The target is the NADPH-dependent FMN reductase-like domain-containing protein, a bacterial protein of which this sequence may be one domain; the binder is a nanobody. Residues are numbered sequentially along each chain as shown.

Target sequence: MSKKILVVSTSLRADSNSDLLAEAFMNGAREAGHKVEKVSLKDKTIGFCRGCLACQKTGNCVIQDDAGGIVEKMLHADVLVFATPVYYYEMSGQMKTLLDRANPLYTADYAYRAVYLLATAADEDEHAIDGARKGLEGFIACFERAYLAGCIFAGGVDAPGMARGHSALEKAHEMGRQV

Starting nanobody, the first reference: QVQLQESGGGLVQAGGSLTLSCAVSGLTFSNSIMGWFRQAPGKEREFVAAIVWAGGYTYYTDSVKGRFTISRDNAKNTVFLQMNSLKPEDTAVYYCAAIADGASANLRRAEDYDYWGQGTQVTVSS

Predicted complex (target, then binder):
Amino acid sequence: MSKKILVVSTSLRADSNSDLLAEAFMNGAREAGHKVEKVSLKDKTIGFCRGCLACQKTGNCVIQDDAGGIVEKMLHADVLVFATPVYYYEMSGQMKTLLDRANPLYTADYAYRAVYLLATAADEDEHAIDGARKGLEGFIACFERAYLAGCIFAGGVDAPGMARGHSALEKAHEMGRQV
Amino acid sequence: QVQLQESGGGLVQAGGSLTLSCAVSGLTFSNSIMGWFRQAPGKEREFVAAIVWAGGYTYYTDSVKGRFTISRDNAKNTVFLQMNSLKPEDTAVYYCAAIADGASANLRRAEDYDYWGQGTQVTVSS
């Protein structure tokens, strides 16, 4: 069945390794007949959540920047995919900042169920993803209908573009095809 | 022709343990979800645990967290529910269930499961 998939590419680097994973996943998902949209955080303005909780009463954050539009796309997506470089063994700071701004979804009739994580790190150790995964699991746990459906990790990639030829690209493509 | 067959139910004293098994045939596991539900007499079927087959990610209802463990054996196409520290309120018929296409499913909602086993009785005595 065709699904609406939102891919959030969180790296701010040109030709980023995590964006290459995102593109591979998207290609697989398109082959399966899904409707796929990518939002890149490159060139976006996303301010920090101030903790005011006004959004829980109104359904909208009072901060007027790019986060509102992205959160609106998340609300209506059947599947969410986050692609992030691993920075200090966690998700990227801009990914976390976006997730903090997604509090309007807490009380909304969000469509998403399956959530995927695509991560890259200079470290080859497969445990380098653990912090980013745990952080995303914490976000997912706030949404009763949602669950973590899959993770892809590409280790040993530092410079932009190094993920070309990495076996994780084929795994990301296959995972997208299986959505 | 998906078939789910539970086994391992029975009578056990409070504080005891049981392991339930669910043999699965005819299911393609690519994005499938396997779950356990239970139904006490006069009650609606309630979510107990689920496992996302591909990644092995697990989810539990609050009342069983820390006591029950869901797992799977990919080679044998079998799902397990290890139930420890059993309480009389755990008494129910336990059902194995499957979602073939998990991407758009609420894994905690019984209505989203496509296939169901026959159920196995678990009785916990005081």

All structures and effects described here are computed by a structure prediction model, not measured, and real binding may differ.

## Variant 1: A103P

The mutation A103P is in CDR3. In the reference, the binder's Ala103 rests against the target's Lys3 and shares a backbone-to-backbone hydrogen bond with the target's Ala114.

The variant is expected to be neutral, and the reference stays as it is. Pro103 keeps the contact with Lys3 and adds one with Val179, while the hydrogen bond to Ala114 disappears. Elsewhere, the binder's Tyr57 loses its side-chain hydrogen bond to the backbone of Cys151. The extra nonpolar contact of the proline ring may offset these losses.

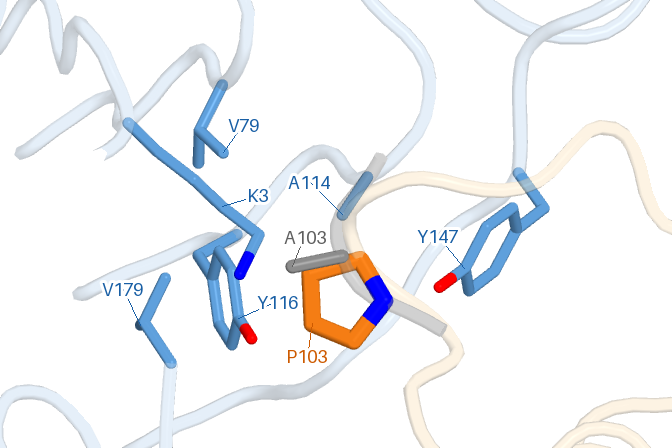
Close-up of A103P, with the old side chain in gray, the new one in orange and target residues, including Lys3, Ala114 and Val179, in blue. Throughout, dashed lines are the polar contacts of just the one model drawn; the text goes by what most predictions agree on, which may be fewer bonds.

## Variant 2: V52Y with N106D

Two mutations are made together. Val52, in CDR2, sits against the target's Tyr147 and Ala149, and V52Y replaces it with a much larger aromatic residue. Asn106, in CDR3, lies against the target's Arg145, and N106D gives it a negative charge.

The pair is expected to hurt badly, so the reference is kept. The model no longer places the nanobody reliably, which leaves no new contacts to interpret. Tyrosine may be too bulky for the space that valine fills, but the two mutations are not separated here.

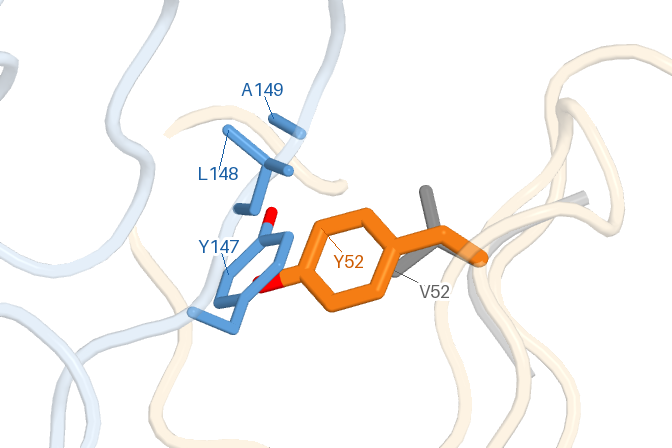
Close-up of V52Y, laid onto the earlier design's pose, near target residues Tyr147, Leu148 and Ala149.

## Variant 3: Y57R with Y59P

Both mutations are in CDR2. Tyr57 lies over the target's Leu148, Ala149 and Gly150, and its side chain hydrogen-bonds to the backbone of Cys151. Tyr59 contacts the target's Tyr147, and its side chain hydrogen-bonds to the backbone of Leu148. Y57R introduces a positive charge, and Y59P a small ring that is not aromatic.

By the score, this variant is far inferior to the reference, which carries on unchanged. Again the predicted placement is unreliable. Together the mutations remove two aromatic side chains from the interface and set a charge over a largely nonpolar patch, a plausible cause of the loss. How much each contributes is unknown.

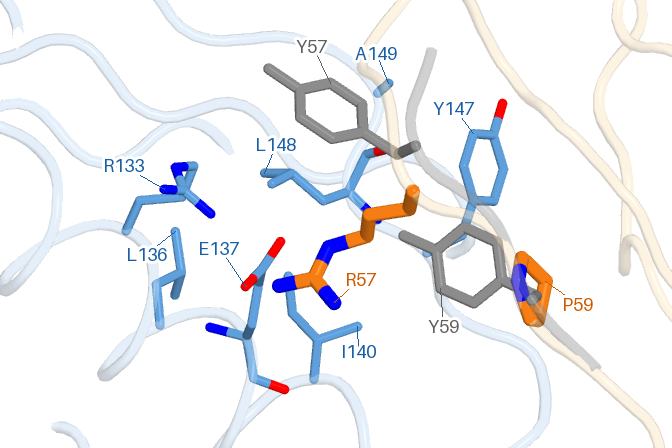
Close-up of Y57R and Y59P, laid onto the earlier design's pose, near target residues including Arg133, Tyr147, Leu148 and Ala149.

## Variant 4: S30G with G102P

This variant joins a CDR1 mutation to a CDR3 one. Ser30 touches the target's Gln178 and hydrogen-bonds to it. Gly102 makes a hydrogen bond through its own backbone to the target's Tyr147. S30G removes a side chain, and G102P stiffens the loop.

The variant is expected to be a much weaker binder, and neither mutation is carried forward. Gly30 has no steady contact with the target, as might be expected of a residue without a side chain. Pro102 retains the backbone hydrogen bond to Tyr147, so the loss of that bond cannot be the explanation. The contacts do not show which mutation does the damage.

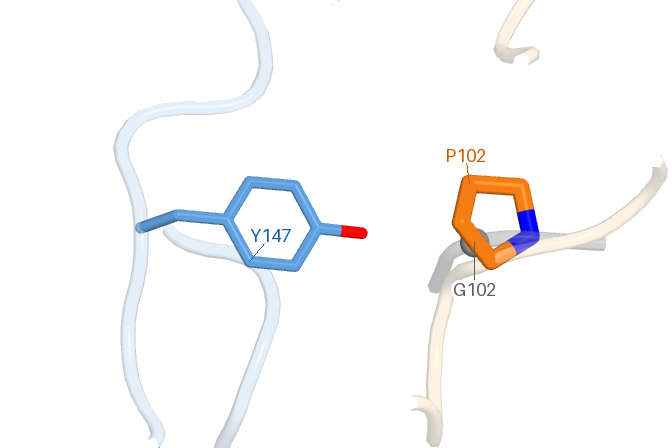
Close-up of G102P beside the target's Tyr147.

## Variant 5: Y57L

Position 57 is now changed alone. The reference still has Tyr57, in contact with the target's Leu148, Ala149 and Gly150 and hydrogen-bonded through its side chain to the backbone of Cys151. Y57L keeps a nonpolar side chain but shortens it and removes the hydroxyl.

The variant strongly underperforms in silico, and the reference remains. No dependable pose is predicted. Losing the hydrogen bond to Cys151 is unlikely to be the whole story, since A103P lost it too without a change in rank. Leucine's shorter reach may leave part of this surface uncovered.

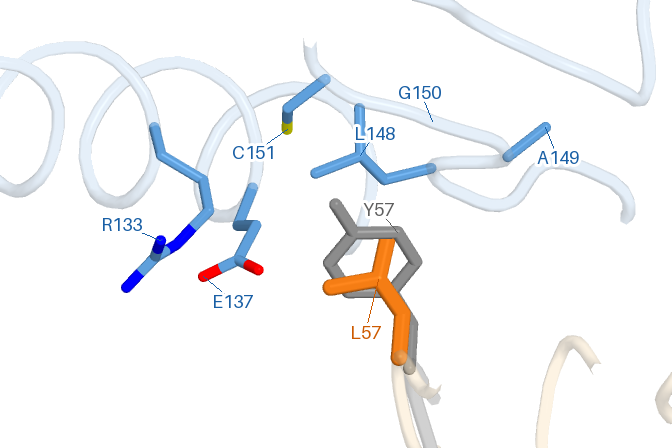
Close-up of Y57L near target residues including Arg133, Leu148, Ala149, Gly150 and Cys151.

## Variant 6: S104Y with N106Q

Both mutations are in CDR3. Ser104 sits against the target's Lys3, and Asn106 against the target's Arg145. S104Y exchanges a small side chain for a large aromatic one, while N106Q lengthens the side chain and keeps its amide.

The pair is expected to hurt severely, and the reference does not change. The model gives no trustworthy arrangement of the two chains. The large increase in size at position 104 may be hard to accommodate, though the longer side chain at 106 could also contribute.

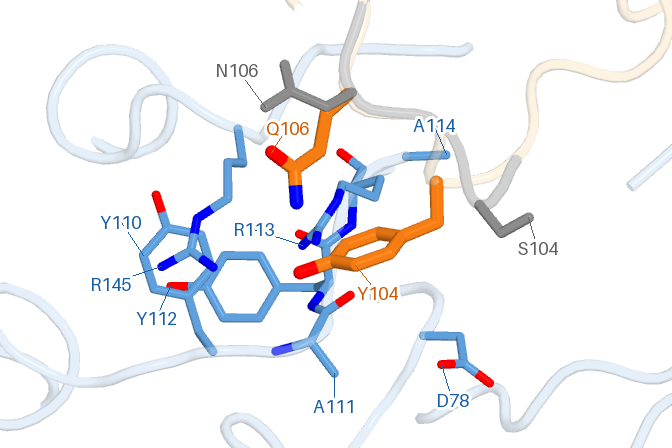
Close-up of S104Y and N106Q, laid onto the earlier design's pose, near target residues including Asp78, Arg113, Ala114 and Arg145.

## Variant 7: Y59V with A105E

Tyr59, in CDR2, contacts the target's Tyr147 and hydrogen-bonds through its side chain to the backbone of Leu148. Ala105, in CDR3, has only slight contact with the target's Arg113, Arg145 and Tyr147. Y59V removes the aromatic ring and hydroxyl; A105E places a negative charge near two arginines.

The variant is far inferior by the score, so both positions revert. With the pose uncertain, there is no sign that Glu105 forms the salt bridges its charge might suggest. Valine's lack of an aromatic ring to set against Tyr147 may be part of the problem, but the mutations are not tested apart.

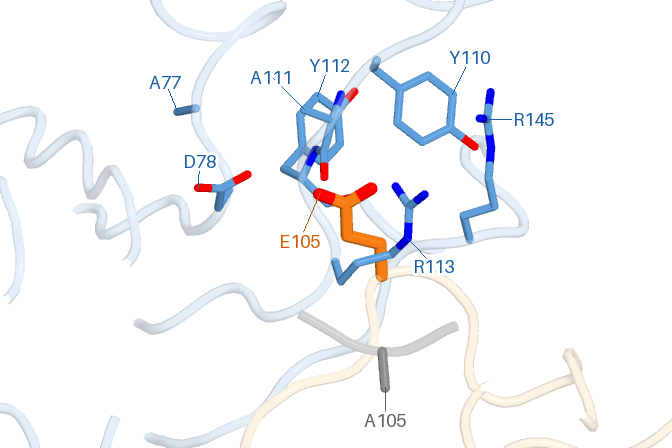
Close-up of A105E, laid onto the earlier design's pose, near target residues including Asp78, Arg113 and Arg145.

## Variant 8: G55W with N106D

Gly55, in CDR2, has no steady contact with the target. Asn106, in CDR3, lies against the target's Arg145. G55W adds a large aromatic side chain, and N106D returns, this time without V52Y.

This variant outperforms the reference in silico, and both mutations are carried forward. Trp55 now covers the target's Gly150, Ile152 and Met175, while Asp106 stays against Arg145. The hydrogen bond from Tyr57 to the backbone of Cys151 is lost. The new nonpolar contact from tryptophan is a likely source of the gain, and a negative charge beside Arg145 may help as well; their shares are not resolved.

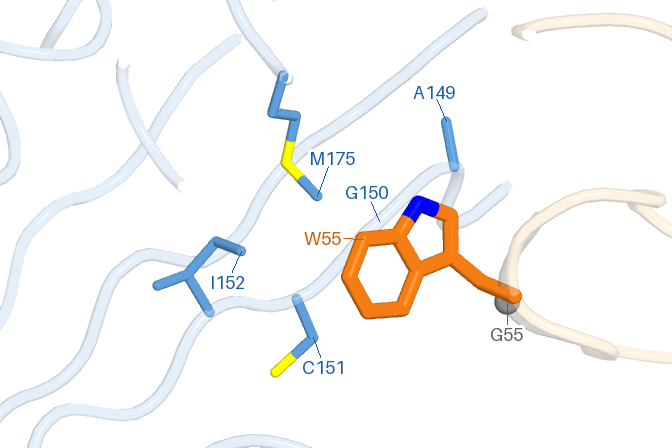
Close-up of G55W near target residues Ala149, Gly150, Cys151, Ile152 and Met175.

## Variant 9: S104T with D106E

The reference now carries Trp55 and Asp106. In it, Ser104 has slight contact with the target's Lys3 and Arg113, and Asp106 lies against the target's Arg145. S104T adds a methyl group, and D106E extends the acidic side chain.

The two designs come out level, and the reference is retained. Thr104 settles against Lys3. Glu106 reaches both Arg113 and Arg145 and forms salt bridges with them. These added charge contacts bring no predicted gain, and the contacts do not say why.

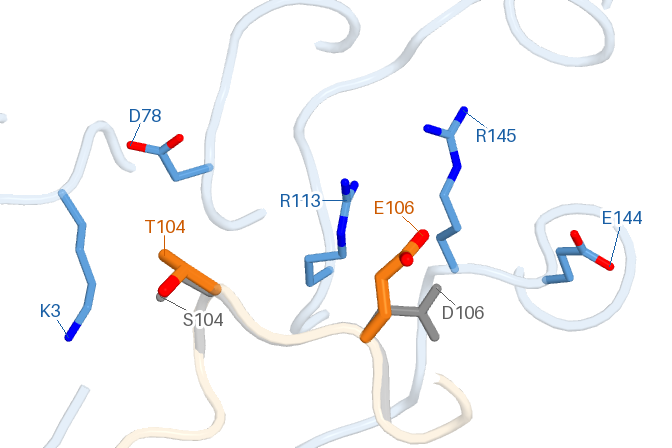
Close-up of D106E and S104T near target residues Lys3, Asp78, Arg113, Glu144 and Arg145.

## Variant 10: D106S

Asp106, which sits against the target's Arg145, is changed alone. D106S leaves a small polar side chain without a charge.

The variant is expected to be a much weaker binder, and Asp106 stays. Ser106 still touches Arg145 and gains a side-chain hydrogen bond to its backbone, so local contact is not lost. However, the binder's Arg109 now lies close to Arg145, like charge near like charge. Contacts also drop away elsewhere: Ser30 with Gln178, Trp55 with Ile152 and Tyr57 with Arg133. Without the aspartate's negative charge, this arginine-rich region may be less well balanced.

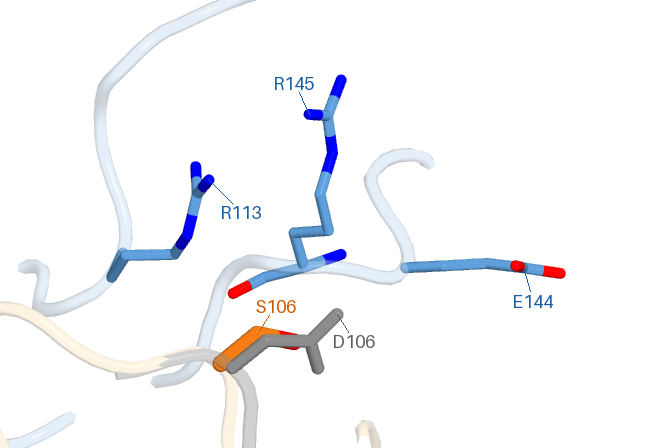
Close-up of D106S near target residues Arg113, Glu144 and Arg145.

## Variant 11: Y57M

In the current reference, Tyr57 contacts the target's Arg133, Leu148, Ala149 and Gly150. Y57M replaces the aromatic ring with a long, flexible, nonpolar side chain.

By the score, the variant is superior, and Y57M joins the reference. Met57 lies over Leu148, Ala149, Gly150 and Cys151. The binder's Asn31 gains contact with Val179 but loses its hydrogen bond to the backbone of Gln178; Trp55 leaves Ile152, and Ala103 leaves Lys3. Methionine's flexibility and reach may let it follow the nonpolar patch more closely.

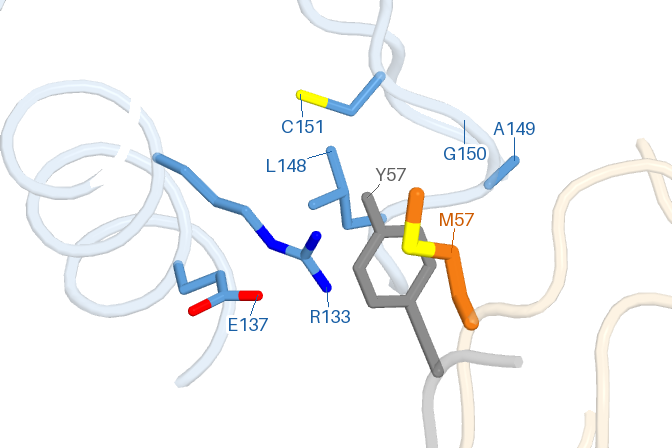
Close-up of Y57M near target residues including Arg133, Leu148, Ala149, Gly150 and Cys151.

## Variant 12: L107P

Leu107, in CDR3, rests against the target's Tyr147. L107P substitutes a compact, rigid, nonpolar residue.

No real difference is predicted, and Leu107 is kept. Pro107 maintains the contact with Tyr147. Ala103 returns to Lys3, and Arg108 gains a side-chain hydrogen bond to the backbone of Ala146. Preserving a nonpolar contact with Tyr147 may be why the exchange is tolerated.

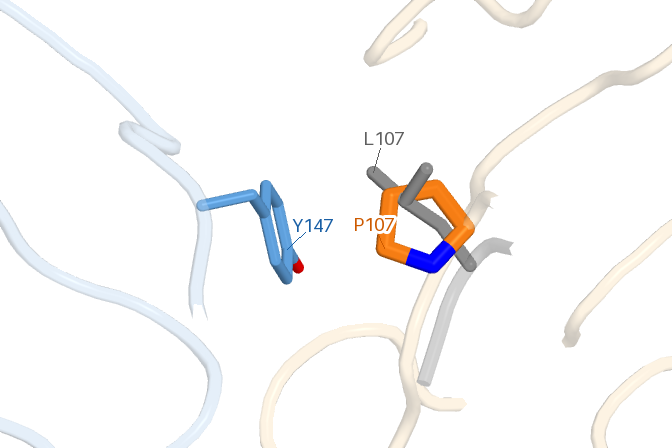
Close-up of L107P beside the target's Tyr147.

## Variant 13: M57K

Met57 covers the target's Leu148, Ala149, Gly150 and Cys151. M57K keeps a long, flexible side chain but ends it in a positive charge.

The mutation is expected to hurt greatly, and the reference holds. The predicted pose is no longer reliable. Length alone evidently does not suffice here: a charged end is poorly suited to a mainly nonpolar patch, and the target's positively charged Arg133 is close by.

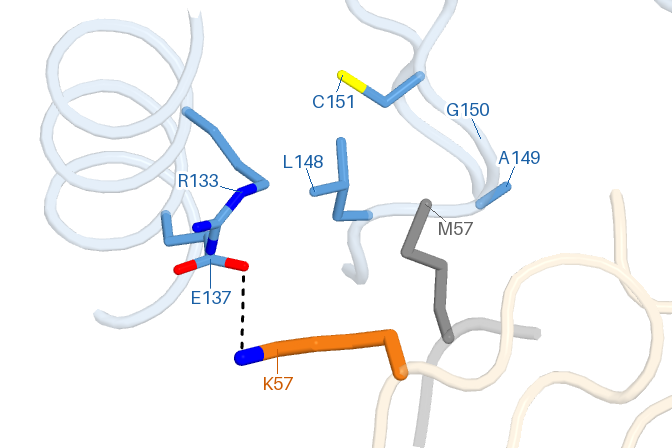
Close-up of M57K near target residues including Arg133, Leu148, Ala149, Gly150 and Cys151.

## Variant 14: D101R

Asp101, in CDR3, forms a salt bridge with the target's Lys3. D101R reverses the charge.

The variant underperforms by a wide margin in silico, leaving the reference in place. Arg101 has only marginal contact with Met1 and Val179, and Asn31 loses Val179. There are gains: Ala103 forms a backbone-to-backbone hydrogen bond with Ala114, and Ser104 hydrogen-bonds to Lys3. They do not compensate, perhaps because an attraction to Lys3 has been replaced by repulsion.

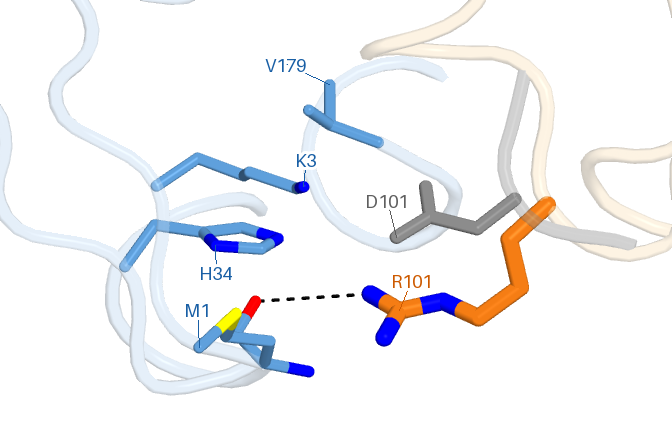
Close-up of D101R near target residues Met1, Lys3, His34 and Val179.

## Variant 15: A103P with L107I

A103P is tried again, now on the improved reference and alongside L107I. Ala103 has only light contact with a group of target residues that includes Lys3, Ala114 and Val179. Leu107 lies against the target's Tyr147, and isoleucine changes the shape of that side chain while keeping it nonpolar.

The pair is expected to help, and both mutations are adopted. Pro103 makes firmer contact with Lys3 and Val179, and Ile107 stays on Tyr147. Trp55 gains contact and a hydrogen bond with Gln178, though it leaves Gly150; Arg108 gains a side-chain hydrogen bond to the backbone of Ala146, and Asn31 loses Val179. Better nonpolar contact around Pro103 may contribute, but the gain belongs to the pair.

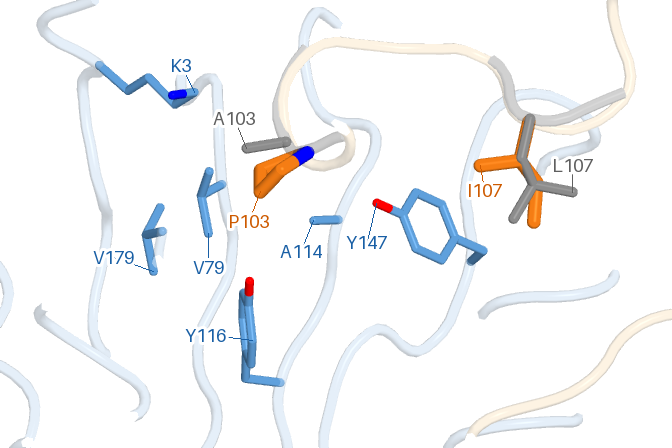
Close-up of A103P and L107I near target residues including Lys3, Ala114, Tyr147 and Val179.

## Variant 16: R108F

Arg108, in CDR3, hydrogen-bonds through its side chain to the backbone of the target's Glu144 and Ala146. R108F gives up that polar group for an aromatic ring.

The variant ranks alongside the reference, which is not replaced. Phe108 lies against Tyr147 instead. Aromatic contact may make up for the missing hydrogen bonds.

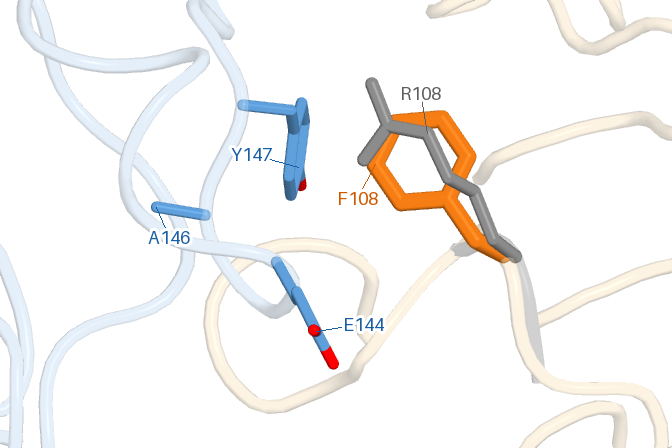
Close-up of R108F near target residues Glu144, Ala146 and Tyr147.

## Variant 17: Y59F with S104G

Tyr59 contacts the target's Tyr147 and hydrogen-bonds through its side chain to the backbone of Leu148. Ser104 lightly touches Lys3 and Arg113. Y59F removes only the hydroxyl, and S104G removes the side chain.

Predicted performance is essentially unchanged, and neither mutation is carried on. Phe59 keeps its contact with Tyr147 but loses the hydrogen bond to Leu148. Gly104 remains lightly in touch with Lys3 and Arg113, while Pro103 gains a backbone-to-backbone hydrogen bond with Ala114. Retaining the aromatic ring at position 59 may matter more than retaining its hydroxyl.

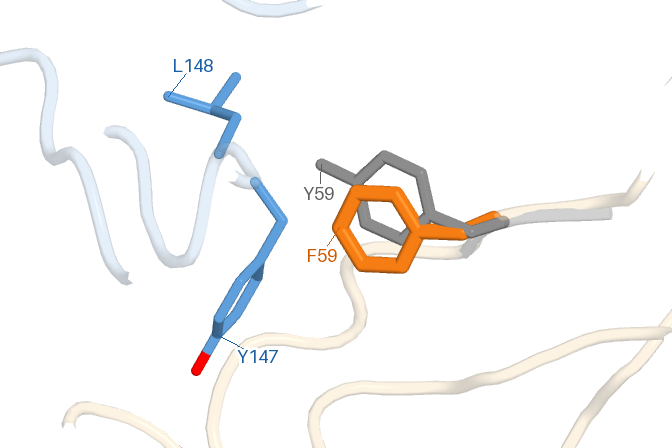
Close-up of Y59F near target residues Tyr147 and Leu148.

## Variant 18: D101K

Asp101 still forms its salt bridge with the target's Lys3. D101K puts a positive charge there, on a different side chain from that of D101R.

The variant is expected to be a far weaker binder, and Asp101 is retained. Lys101 has little more than a passing contact with Met1, and Pro103 loses Lys3. Trp55 regains Gly150, Pro103 forms a backbone-to-backbone hydrogen bond with Ala114, and Ser104 hydrogen-bonds to Lys3, yet the prediction remains poor. Repulsion between like charges is again a reasonable explanation.

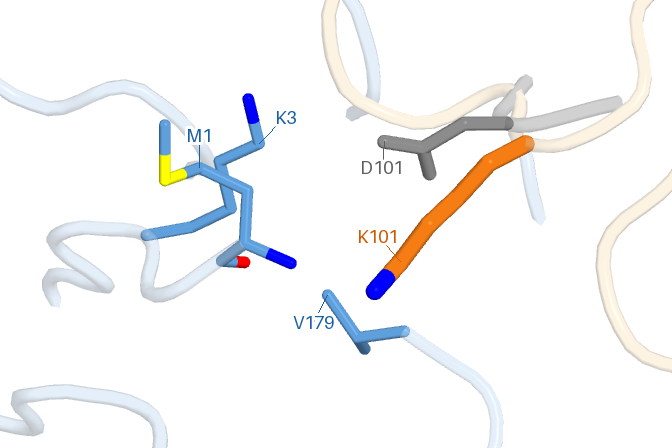
Close-up of D101K near target residues Met1, Lys3 and Val179.

## The resulting design

The best design overall is the A103P and L107I variant, which also carries G55W, Y57M and N106D. It is predicted to be far better than the starting nanobody, with a confidently modelled interface.

Final nanobody sequence: QVQLQESGGGLVQAGGSLTLSCAVSGLTFSNSIMGWFRQAPGKEREFVAAIVWAWGMTYYTDSVKGRFTISRDNAKNTVFLQMNSLKPEDTAVYYCAAIADGPSADIRRAEDYDYWGQGTQVTVSS

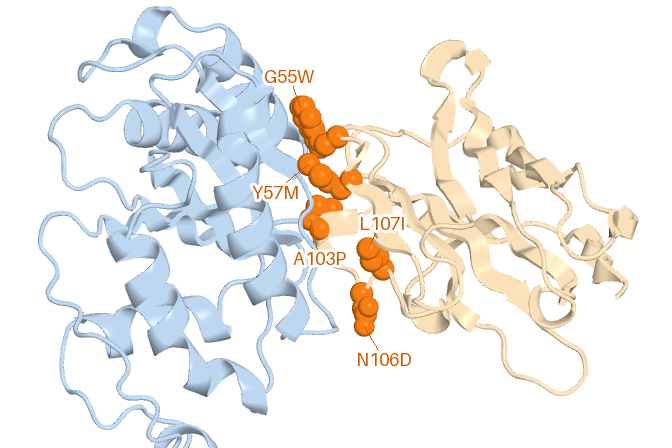
The whole final complex, with the target in pale blue, the binder in pale orange and the side chains that differ from the start as orange spheres.

## What this target wants from a binder

The predictions favor a nonpolar centre flanked by well-placed negative charge. At position 57, over the target's Leu148 to Cys151, they favor a long, uncharged side chain: methionine ranks above tyrosine, while leucine and lysine each fail when tested alone. Next to it, tryptophan at 55 offers broad contact with the Met175 and Gln178 region, though its benefit was seen only together with N106D.

The target's Tyr147 is a hub for the binder. An aromatic residue at 59 appears to suit it, since phenylalanine is tolerated while the variants with valine or proline fail, each alongside a second mutation. Position 107 accepts leucine, isoleucine or proline, all nonpolar. At 108, either arginine or phenylalanine serves. Valine at 52 is the safer choice, as the variant with tyrosine there fails, again in a pair.

Charge matters at the edges. Aspartate at 101 faces the target's Lys3, and both positively charged replacements are heavily penalized. At 106, near Arg145, an acidic residue looks favorable: serine does badly in place of aspartate, while glutamate, tested with S104T, holds level. More salt bridges do not guarantee a better prediction.

Proline at 103 is at least tolerated and belongs to the best pair. Position 104 seems to accept small residues, whereas a bulky tyrosine there is doubtful. Serine at 30 and glycine at 102 are best left alone until their mutations are tested separately. Above all, the predictions advise against positive charge at 57 or 101.